Scientist: Which surface of the target does this binder cover?

Colleague: A patch of strands, loops and helix on the bacterial folate-pathway enzyme 2-amino-4-hydroxy-6-hydroxymethyldihydropteridine diphosphokinase, mixing hydrophobic and charged side chains. Every structure and binding outcome here is computed from modelled complexes, not measured.

Scientist: The target sequence is MRIMRETMRGWLIWAILSETRLSGNSAMLVHFGLGSNLGDRHALLQNARTALAKQLVEFRESPIYESTPLLGMDQPSYFNQVVCGTTTLEPLALLRLCQTLEEQAGRVRAEHWGARTLDIDVLSYGAQVLSLPELTVPHPELPNRAFVLLPFKHLTPDWVHPGTGQMLDELWAQWQACTAEPQPTQVSE

Our first baseline, a 92-residue minibinder, is NLEAVRRESRSLSNDELQAVIDEAEDLIEEAGGGEAGEHMEAVLAELRAELRRRPPSARSGYEPGSANDMYLRRWRSALRALYEQALARAAQ

The predicted pose of the binder on its target:
């Protein structure tokens, strides 16, 4: 009984220190999903990568993947990419960064209304599972969308979903078994 | 293409499907009738049929403002393109 008490005390101290580190000082591996189907898609993704790289240590990027427009519409294809790196920024600060970059990329021309040219999503934040009003992490589309899964697998093939314990290969196999959607094709060299 | 709507709507989550239905309803109201409105009503019918195929417990409320709406934005853009295409056809 005495040994279990001492182990529980050590675990409690460790949990307190871990909680303190999680509240602002821990370096976290984070992944962002990038998407574009309007305007100069390559330039928009490049600008986003450049801006994100300034905020991340050990920045890495996947190839760009291309998927066909939904519903067979005569629209430009979608480009998708995943990038990652380490940060000490809090999850909501990362969300604000994404929103700022999306806003700056907003319209292709000043006279055009509406359509967003760039989407940036927070896909992961270390091993955390977050369910905030503005932000769900890991991103709910991650297990269900090849345009996220493929570039994510390229960057971090050994990643394990912190909410489900599934490996990326398991998520990919599930997508292949359940989907009728065509697989995106790699376009970046 | 109504067949593409039927096929591809199966990939929507329950929350996404409800949001896409709401968007289709807004486009029908914007049309105010006519050939484009009738086309969008057919699109809405396919989306509602997909929702009915799902278990009742799978239906849930949509929570707007989520950062997780990249695929939903693609669907909204595609619906508007369908509507604009129908408007262009009606004008011929």
């Amino acid at each position: 009984m005495r040994i279990m008490r001492e182990t529980m005390r050590g675990w409690l101290i460790w949990a307190i220190l871990s909680e303190t580190r999680l509240s602002g000082n821990s370096a976290m591996l984070v992944h962002f999903g990038l998407g574009s189907n309007l305007g100069d898609r390559h330039a928009l993704l490049q600008n986003a990568r450049t801006a994100l790289a300034k905020q991340l240590v050990e920045f890495r990027e996947s190839p760009i993947y291309e998927s066909t427009p939904l519903l067979g519409m005569d629209q430009p294809s979608y480009f998708n990419q995943v990038v990652c790196g380490t940060t000490t920024l809090e999850p909501l600060a990362l969300l604000r960064l994404c929103q700022t970059l999306e806003e700056q990329a907003g319209r292709v021309r000043a006279e055009h209304w509406g359509a967003r040219t760039l989407d940036i999503d927070v896909l992961s934040y270390g091993a955390q599972v977050l369910s905030l009003p503005e932000l769900t992490v890991p991103h709910p589309e991650l297990p269900n969308r090849a345009f996220v899964l493929l570039p994510f697998k390229h960057l971090t093939p050994d990643w394990v979903h912190p909410g489900t314990g599934q490996m990326l290969d398991e998520l990919w196999a599930q997508w292949q078994a359940c989907t009728a959607e065509p697989q995106p094709t790699q376009v970046s060299e | 293409n109504l067949e593409a709507v039927r096929r591809e709507s199966r990939s929507l989550s329950n929350d996404e499907l409800q949001a896409v239905i709401d968007e289709a309803e807004d486009l029908i109201e914007e049309a105010g009738g006519g050939e484009a409105g009738e086309h969008m009503e057919a699109v809405l019918a396919e989306l509602r049929a997909e929702l009915r195929r799902r278990p009742p417990s799978a239906r849930s409320g949509y929570e707007p403002g989520s950062a997780n709406d990249m695929y939903l934005r693609r669907w909204r853009s595609a619906l508007r393109a369908l509507y604009e295409q129908a408007l262009a056809r009606a004008a011929q």

What affinity change is expected from the first step, Leu27Phe/Asp69Ser/Arg73Ser?

Colleague: A predicted increase, so this becomes the baseline. In the binder's fourth helix, Asp69 only grazes the target's Glu141, whereas Ser69 hydrogen-bonds to Asp121. Arg73 forms salt bridges with the target's Glu102 and Asp119 but sits near the like-charged Arg116; Ser73 hydrogen-bonds to Asp119. Small neutral donors plausibly suit these acidic strand residues. Position 27 makes no steady contact either way, and the pose shifts, so no single substitution gets the credit.

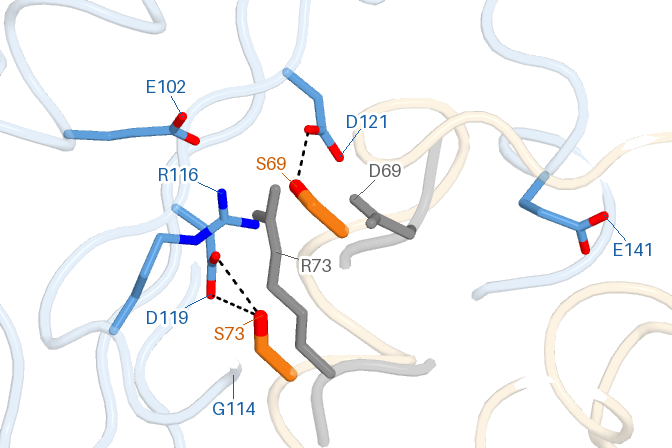
Arg73Ser and Asp69Ser near the target's Asp119 and Asp121, with old side chains gray, new ones orange and target residues blue. In every panel, a dashed line is a polar contact in that particular model; the text goes by what most predictions agree on, which may be fewer bonds.

Scientist: Might Asn68Tyr/Tyr71Asp/Ser77Thr be expected to bind more poorly?

Colleague: Yes, poorer binding is expected. Binder loop residue 68 trades side-chain contact with the target's His139 and Glu141 for Thr136 and a backbone hydrogen bond to His139. Asp71 gains a salt bridge to the target's Arg145 but gives up the tyrosine's contacts with Leu70 and Phe147. Thr77 touches the target's Leu38 but loses hydrogen bonds to Asn37 and Gln75. The salt bridge may be poor compensation for those losses.

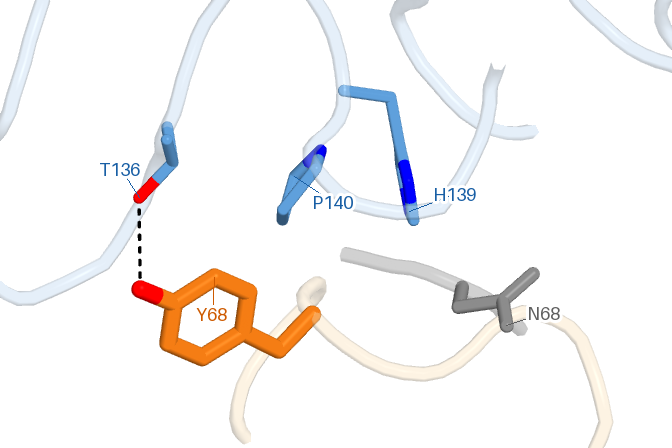
Asn68Tyr near the target's Thr136, His139 and Pro140, with the old binder laid onto the new pose.

Scientist: Characterise the predicted binding of Ser11Lys/Glu16Arg/Ala81Val.

Colleague: Severely impaired in the prediction, with no reliable placement of the binder. In the baseline, Ser11 hydrogen-bonds to the target's Arg145 and Glu181, Glu16 forms a salt bridge with Arg145, and Ala81 rests against Met73 and Gln75. New positive charges near Arg145 could be repelled, or valine could crowd its neighbours.

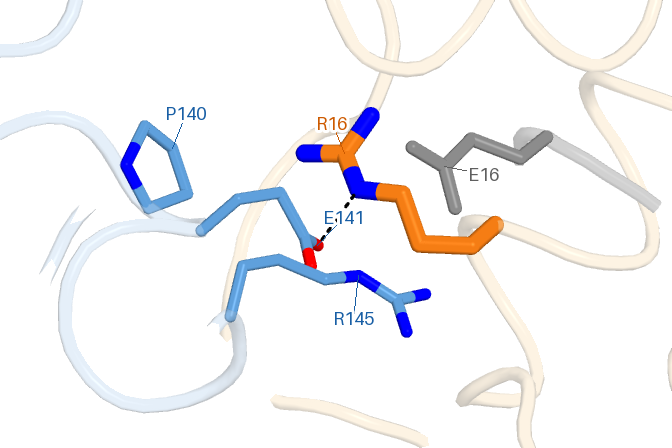
Glu16Arg with the target's Pro140, Glu141 and Arg145.

Scientist: Is Glu30Phe/Tyr71Gln/Trp75Phe predicted to be beneficial, detrimental or neutral?

Colleague: Strongly detrimental, by prediction, and the modelled pose is again uncertain. The binder's Glu30 only brushes the target's His112, but Tyr71 covers Leu70, Arg145 and Phe147, and Trp75 covers Leu70 and Leu71. Replacing one ring and shrinking the other probably strips hydrophobic contact, though the effects cannot be separated.

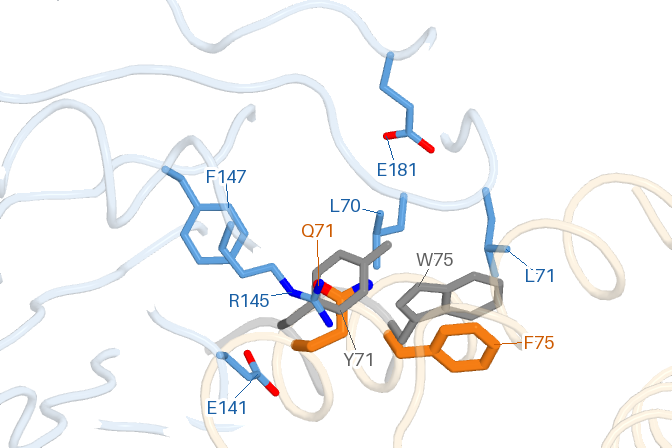
Tyr71Gln and Trp75Phe near the target's Leu70, Leu71, Arg145 and Phe147.

Scientist: What is the expected affinity change for Glu30Val alone?

Colleague: A predicted decrease. This residue in the binder's second helix loses its faint contact with the target's His112. Elsewhere the binder's Met70 exchanges contact with Asp119 for a backbone hydrogen bond to Asp121, and Ala78 leaves the target's Leu70. The local contacts explain little, although valine generally suits helices less well than glutamate.

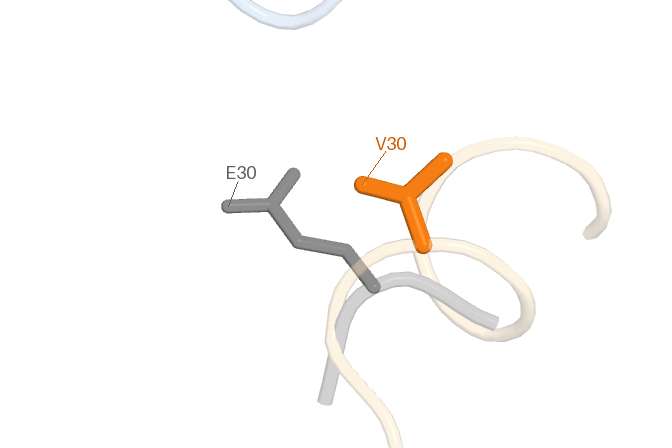
Glu30Val, with the old binder laid onto the new pose and no target residue close enough to draw.

Scientist: Should we expect poorer binding from Ala67Asn/Leu82Ile/Gln85Phe?

Colleague: Yes, it is predicted to be weaker. In the binder's loop, Ala67 makes a backbone hydrogen bond to the target's His139; Asn67 instead bonds to the backbones of Val122 and Thr136 and touches Leu135 and His139. In the fourth helix, Ile82 retains contact with the target's Met73 while Phe85 loses it. The binder's Ser77 also drops a bond to Gln75, and Ala78 leaves Leu70. Losses along the helix may outweigh the loop's gains.

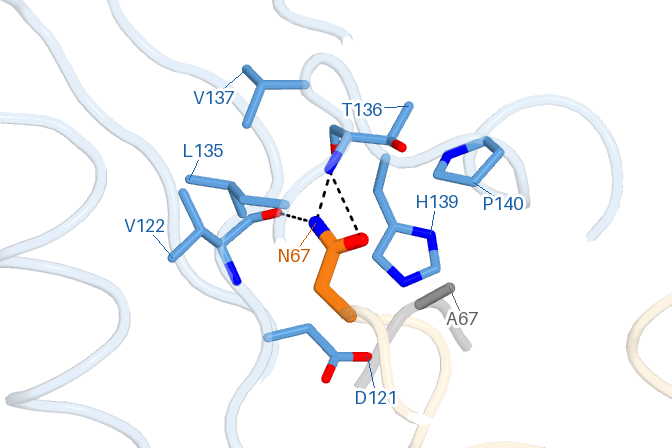
Ala67Asn with the target's Val122, Leu135, Thr136 and His139.

Scientist: How would you characterise the modelled binding of Asn68Phe?

Colleague: Improved, in the prediction, and it is carried forward. The binder's Asn68 touches just the target's His139 and Glu141. Phe68 keeps both, adds a backbone hydrogen bond to His139, and reaches Asp121, Leu123, Leu142, Arg145, Phe147 and Val148. The ring appears to fill a pocket with a hydrophobic lining that asparagine leaves largely empty.

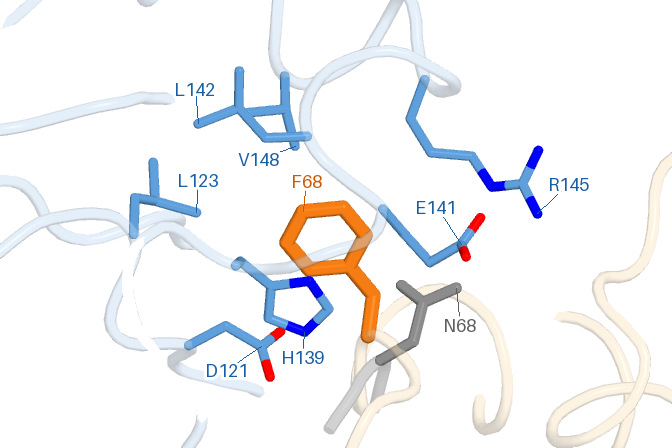
Asn68Phe among the target's Leu123, His139, Leu142, Arg145 and Val148.

Scientist: Choose a label for Arg74Gln: beneficial, detrimental or neutral.

Colleague: Predicted to be strongly detrimental, with no trustworthy pose. From the binder's fourth helix, Arg74 lies against the target's Leu70, Tyr78 and Phe147 and hydrogen-bonds to Asn80. Arginine offers a long chain and a flat charged tip that suit aromatic neighbours. Shorter glutamine may not replace those contacts in this setting.

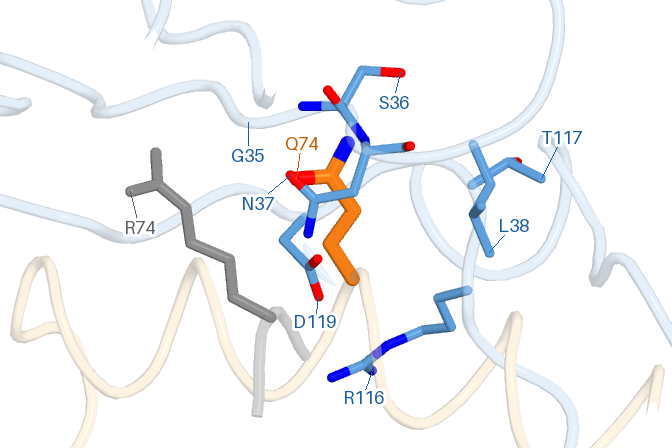
Arg74Gln, with the variant laid onto the earlier pose near the target's Asn37, Arg116 and Asp119.

Scientist: What affinity change is expected for Phe68Leu?

Colleague: A predicted drop. The binder's Leu68 stays in the pocket, touching the target's Phe147 and Val148 among others, but no longer reaches Leu123 or Leu142 and loses the backbone bond to His139. Hydrophobicity alone seems insufficient; the ring's size and shape probably matter too.

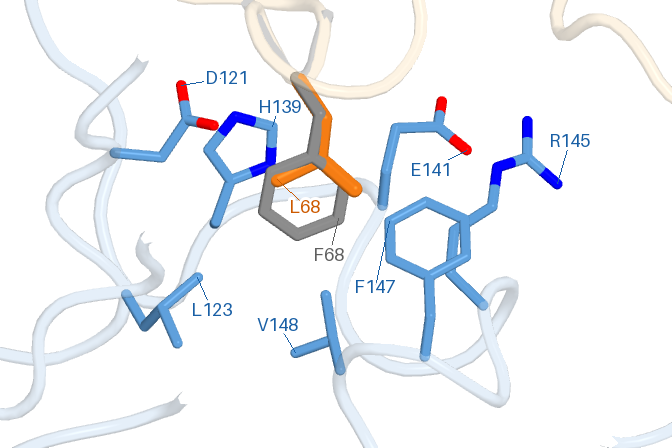
Phe68Leu with the target's Leu123, His139, Phe147 and Val148.

Scientist: Might Arg74Gln/Ser77Asp/Ala81Val bind more poorly?

Colleague: Yes, much poorer binding is expected, and the binder cannot be placed with confidence. Besides removing Arg74, this alters the binder's Ser77, which hydrogen-bonds to the target's Gln75, and enlarges Ala81 beside Met73 and Gln75. Arg74Gln alone gives a similar result, so we learn little about the other two.

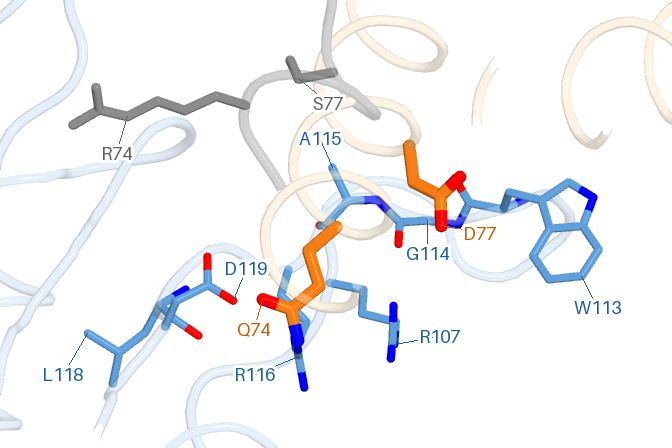
Arg74Gln and Ser77Asp, with the variant laid onto the earlier pose near the target's Trp113, Arg116 and Asp119.

Scientist: Characterise the expected outcome of Asn1Ser/Ser66Arg/Ala67Val.

Colleague: Improved predicted binding, making this the baseline. Binder residue 1 has no steady contact either way. In the loop, Ser66 skims the target's His139, Pro140 and Glu141, while Arg66 settles against Pro140. Val67 gives up alanine's backbone bond and only grazes Asp121 and His139. Nearby, the binder's Glu63 now touches the target's Pro133, and Gly65 forms a backbone-to-backbone hydrogen bond with it. Together the substitutions may seat the loop better.

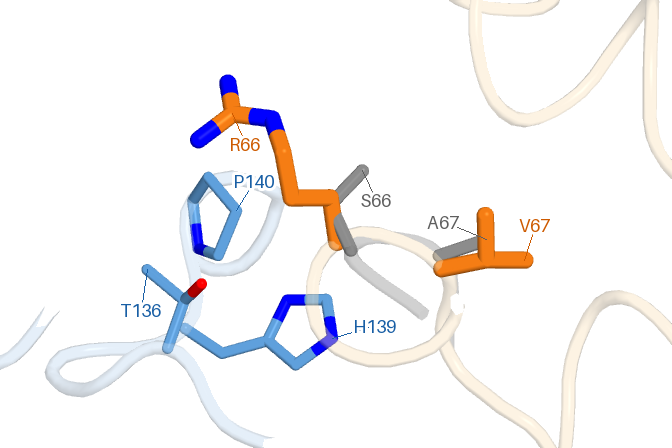
Ser66Arg and Ala67Val with the target's Thr136, His139 and Pro140.

Scientist: Which label fits Arg74Gln/Ala81Val/Arg89Glu: beneficial, detrimental or neutral?

Colleague: Strongly detrimental is the prediction, without a dependable pose. The binder's Arg89 has no steady target contact, so suspicion falls on losing Arg74 from the target's Tyr78, Asn80 and Phe147, or on adding bulk beside Met73 and Gln75.

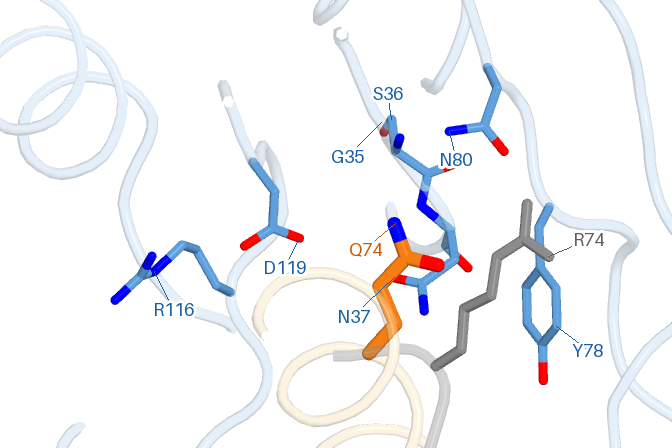
Arg74Gln, with the variant laid onto the earlier pose near the target's Tyr78, Asn80 and Asp119.

Scientist: What is the expected affinity change for Ala4Leu?

Colleague: A decrease is predicted. Both side chains touch the target's Leu71 from the binder's first helix. However, the binder's Glu8 leaves Leu70, its loop loses the Pro133 contacts, and Arg76 approaches the target's like-charged Arg107. New contacts with the target's Asn37 and Trp113 apparently do not compensate. The extra bulk may nudge the binder out of position.

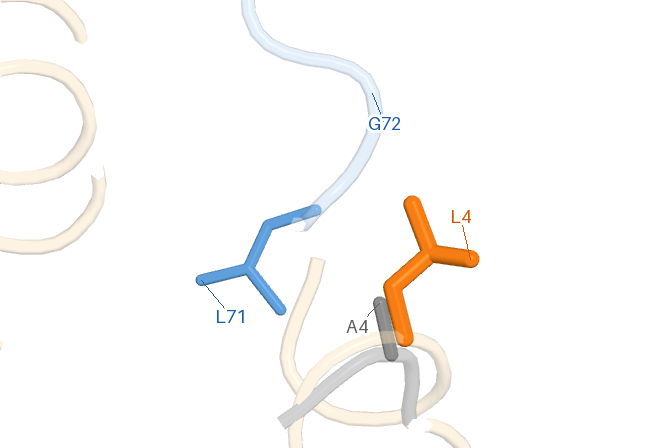
Ala4Leu beside the target's Leu71 and Gly72.

Scientist: Would Arg74Gln/Ser77Asp/Arg89Glu be expected to bind more poorly?

Colleague: No; predicted binding is similar, and the baseline stays. The binder's Gln74 keeps the target's Leu70 and Tyr78, loses Phe147 and Asn80, and gains a backbone hydrogen bond to Tyr78. Asp77 hydrogen-bonds to the target's Asn37, touches Leu38 and bonds to Gln75 through the backbone. Residue 89 stays off the interface.

So Arg74 is replaceable in some settings, perhaps because Asp77 compensates. Having Asp77 rather than Val81 is all that separates this from Arg74Gln/Ala81Val/Arg89Glu. Every variant with Val81 fares badly, but that substitution never appears alone.

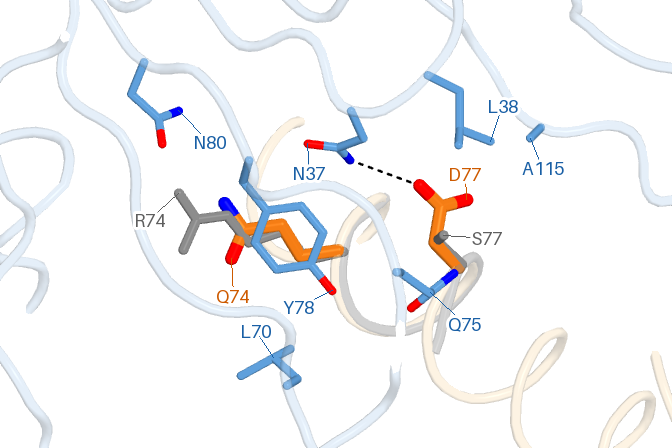
Arg74Gln and Ser77Asp with the target's Asn37, Leu38, Leu70, Gln75 and Tyr78.

Scientist: Characterise the predicted binding of Ser13Gln/Glu30Asp/Phe68Tyr.

Colleague: Greatly impaired, as modelled. The binder's Gln13 contacts the target's Glu141 and Asn144, where serine only skims Glu141 and Arg145. In this baseline Glu30 lies against the target's His112 and Trp113 and hydrogen-bonds to Trp113; shorter Asp30 hardly reaches either. Tyr68 keeps the pocket contacts but trades the His139 hydrogen bond for one to Leu142's backbone. The binder's Gly65 also loses Pro133. Burying a hydroxyl may be costly, as may shortening residue 30, but neither is isolated.

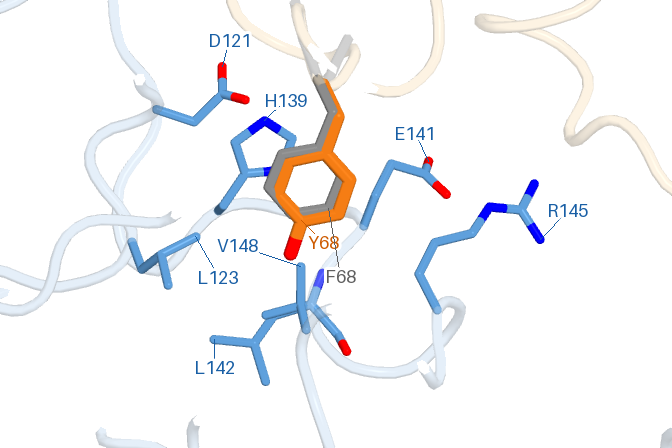
Phe68Tyr among the target's Leu123, His139, Leu142 and Val148.

Scientist: And Arg66Met: beneficial, detrimental or neutral?

Colleague: Detrimental, in the prediction. Met66 still touches the target's Pro140, but the binder's Glu63 and Gly65 let go of Pro133. Its Arg74 switches its hydrogen bond from the target's Asn80 to the backbone of Thr68, and Ser77 gains one to Asn37. Arginine seems to support the loop's placement, though the Pro140 contact does not explain why.

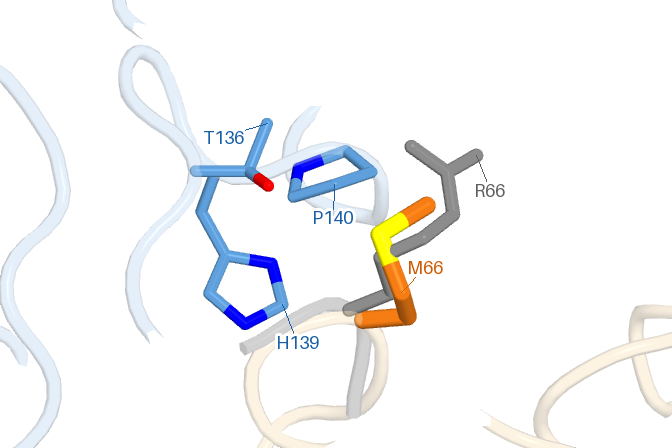
Arg66Met with the target's Thr136, His139 and Pro140.

Scientist: Which design is best overall?

Colleague: The one carrying Asn1Ser/Leu27Phe/Ser66Arg/Ala67Val/Asn68Phe/Asp69Ser/Arg73Ser. It is predicted to bind far better than the starting design, with a confidently modelled interface.

Its sequence is SLEAVRRESRSLSNDELQAVIDEAEDFIEEAGGGEAGEHMEAVLAELRAELRRRPPSARSGYEPGRVFSMYLSRWRSALRALYEQALARAAQ

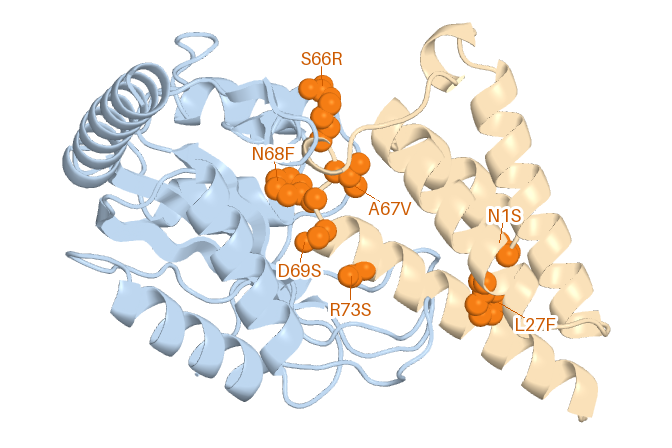
The final complex, with the target pale blue, the binder pale orange and side chains that differ from the start as orange spheres.

Scientist: What does this target want from a binder?

Colleague: The predictions favor phenylalanine at binder position 68, filling the pocket lined by the target's Leu123, Leu142, Phe147 and Val148. The best model has serines at 69 and 73 bonding to the target's Asp121 and Asp119, Met70 against the same strand, and Arg66 against Pro140. Its Tyr71, Arg74 and Trp75 cover the target's Leu70, Leu71, Tyr78 and Phe147, while Glu16 pairs with Arg145 and Glu30 reaches Trp113.

As single substitutions, the predictions disfavor leucine at binder position 4 or 68, valine at 30, methionine at 66 and glutamine at 74, though the last is tolerated alongside Asp77 and Glu89. On weaker evidence from combinations, they argue against tyrosine at 68, valine at 81, losing the ring at 71, and adding positive charge near the target's Arg145.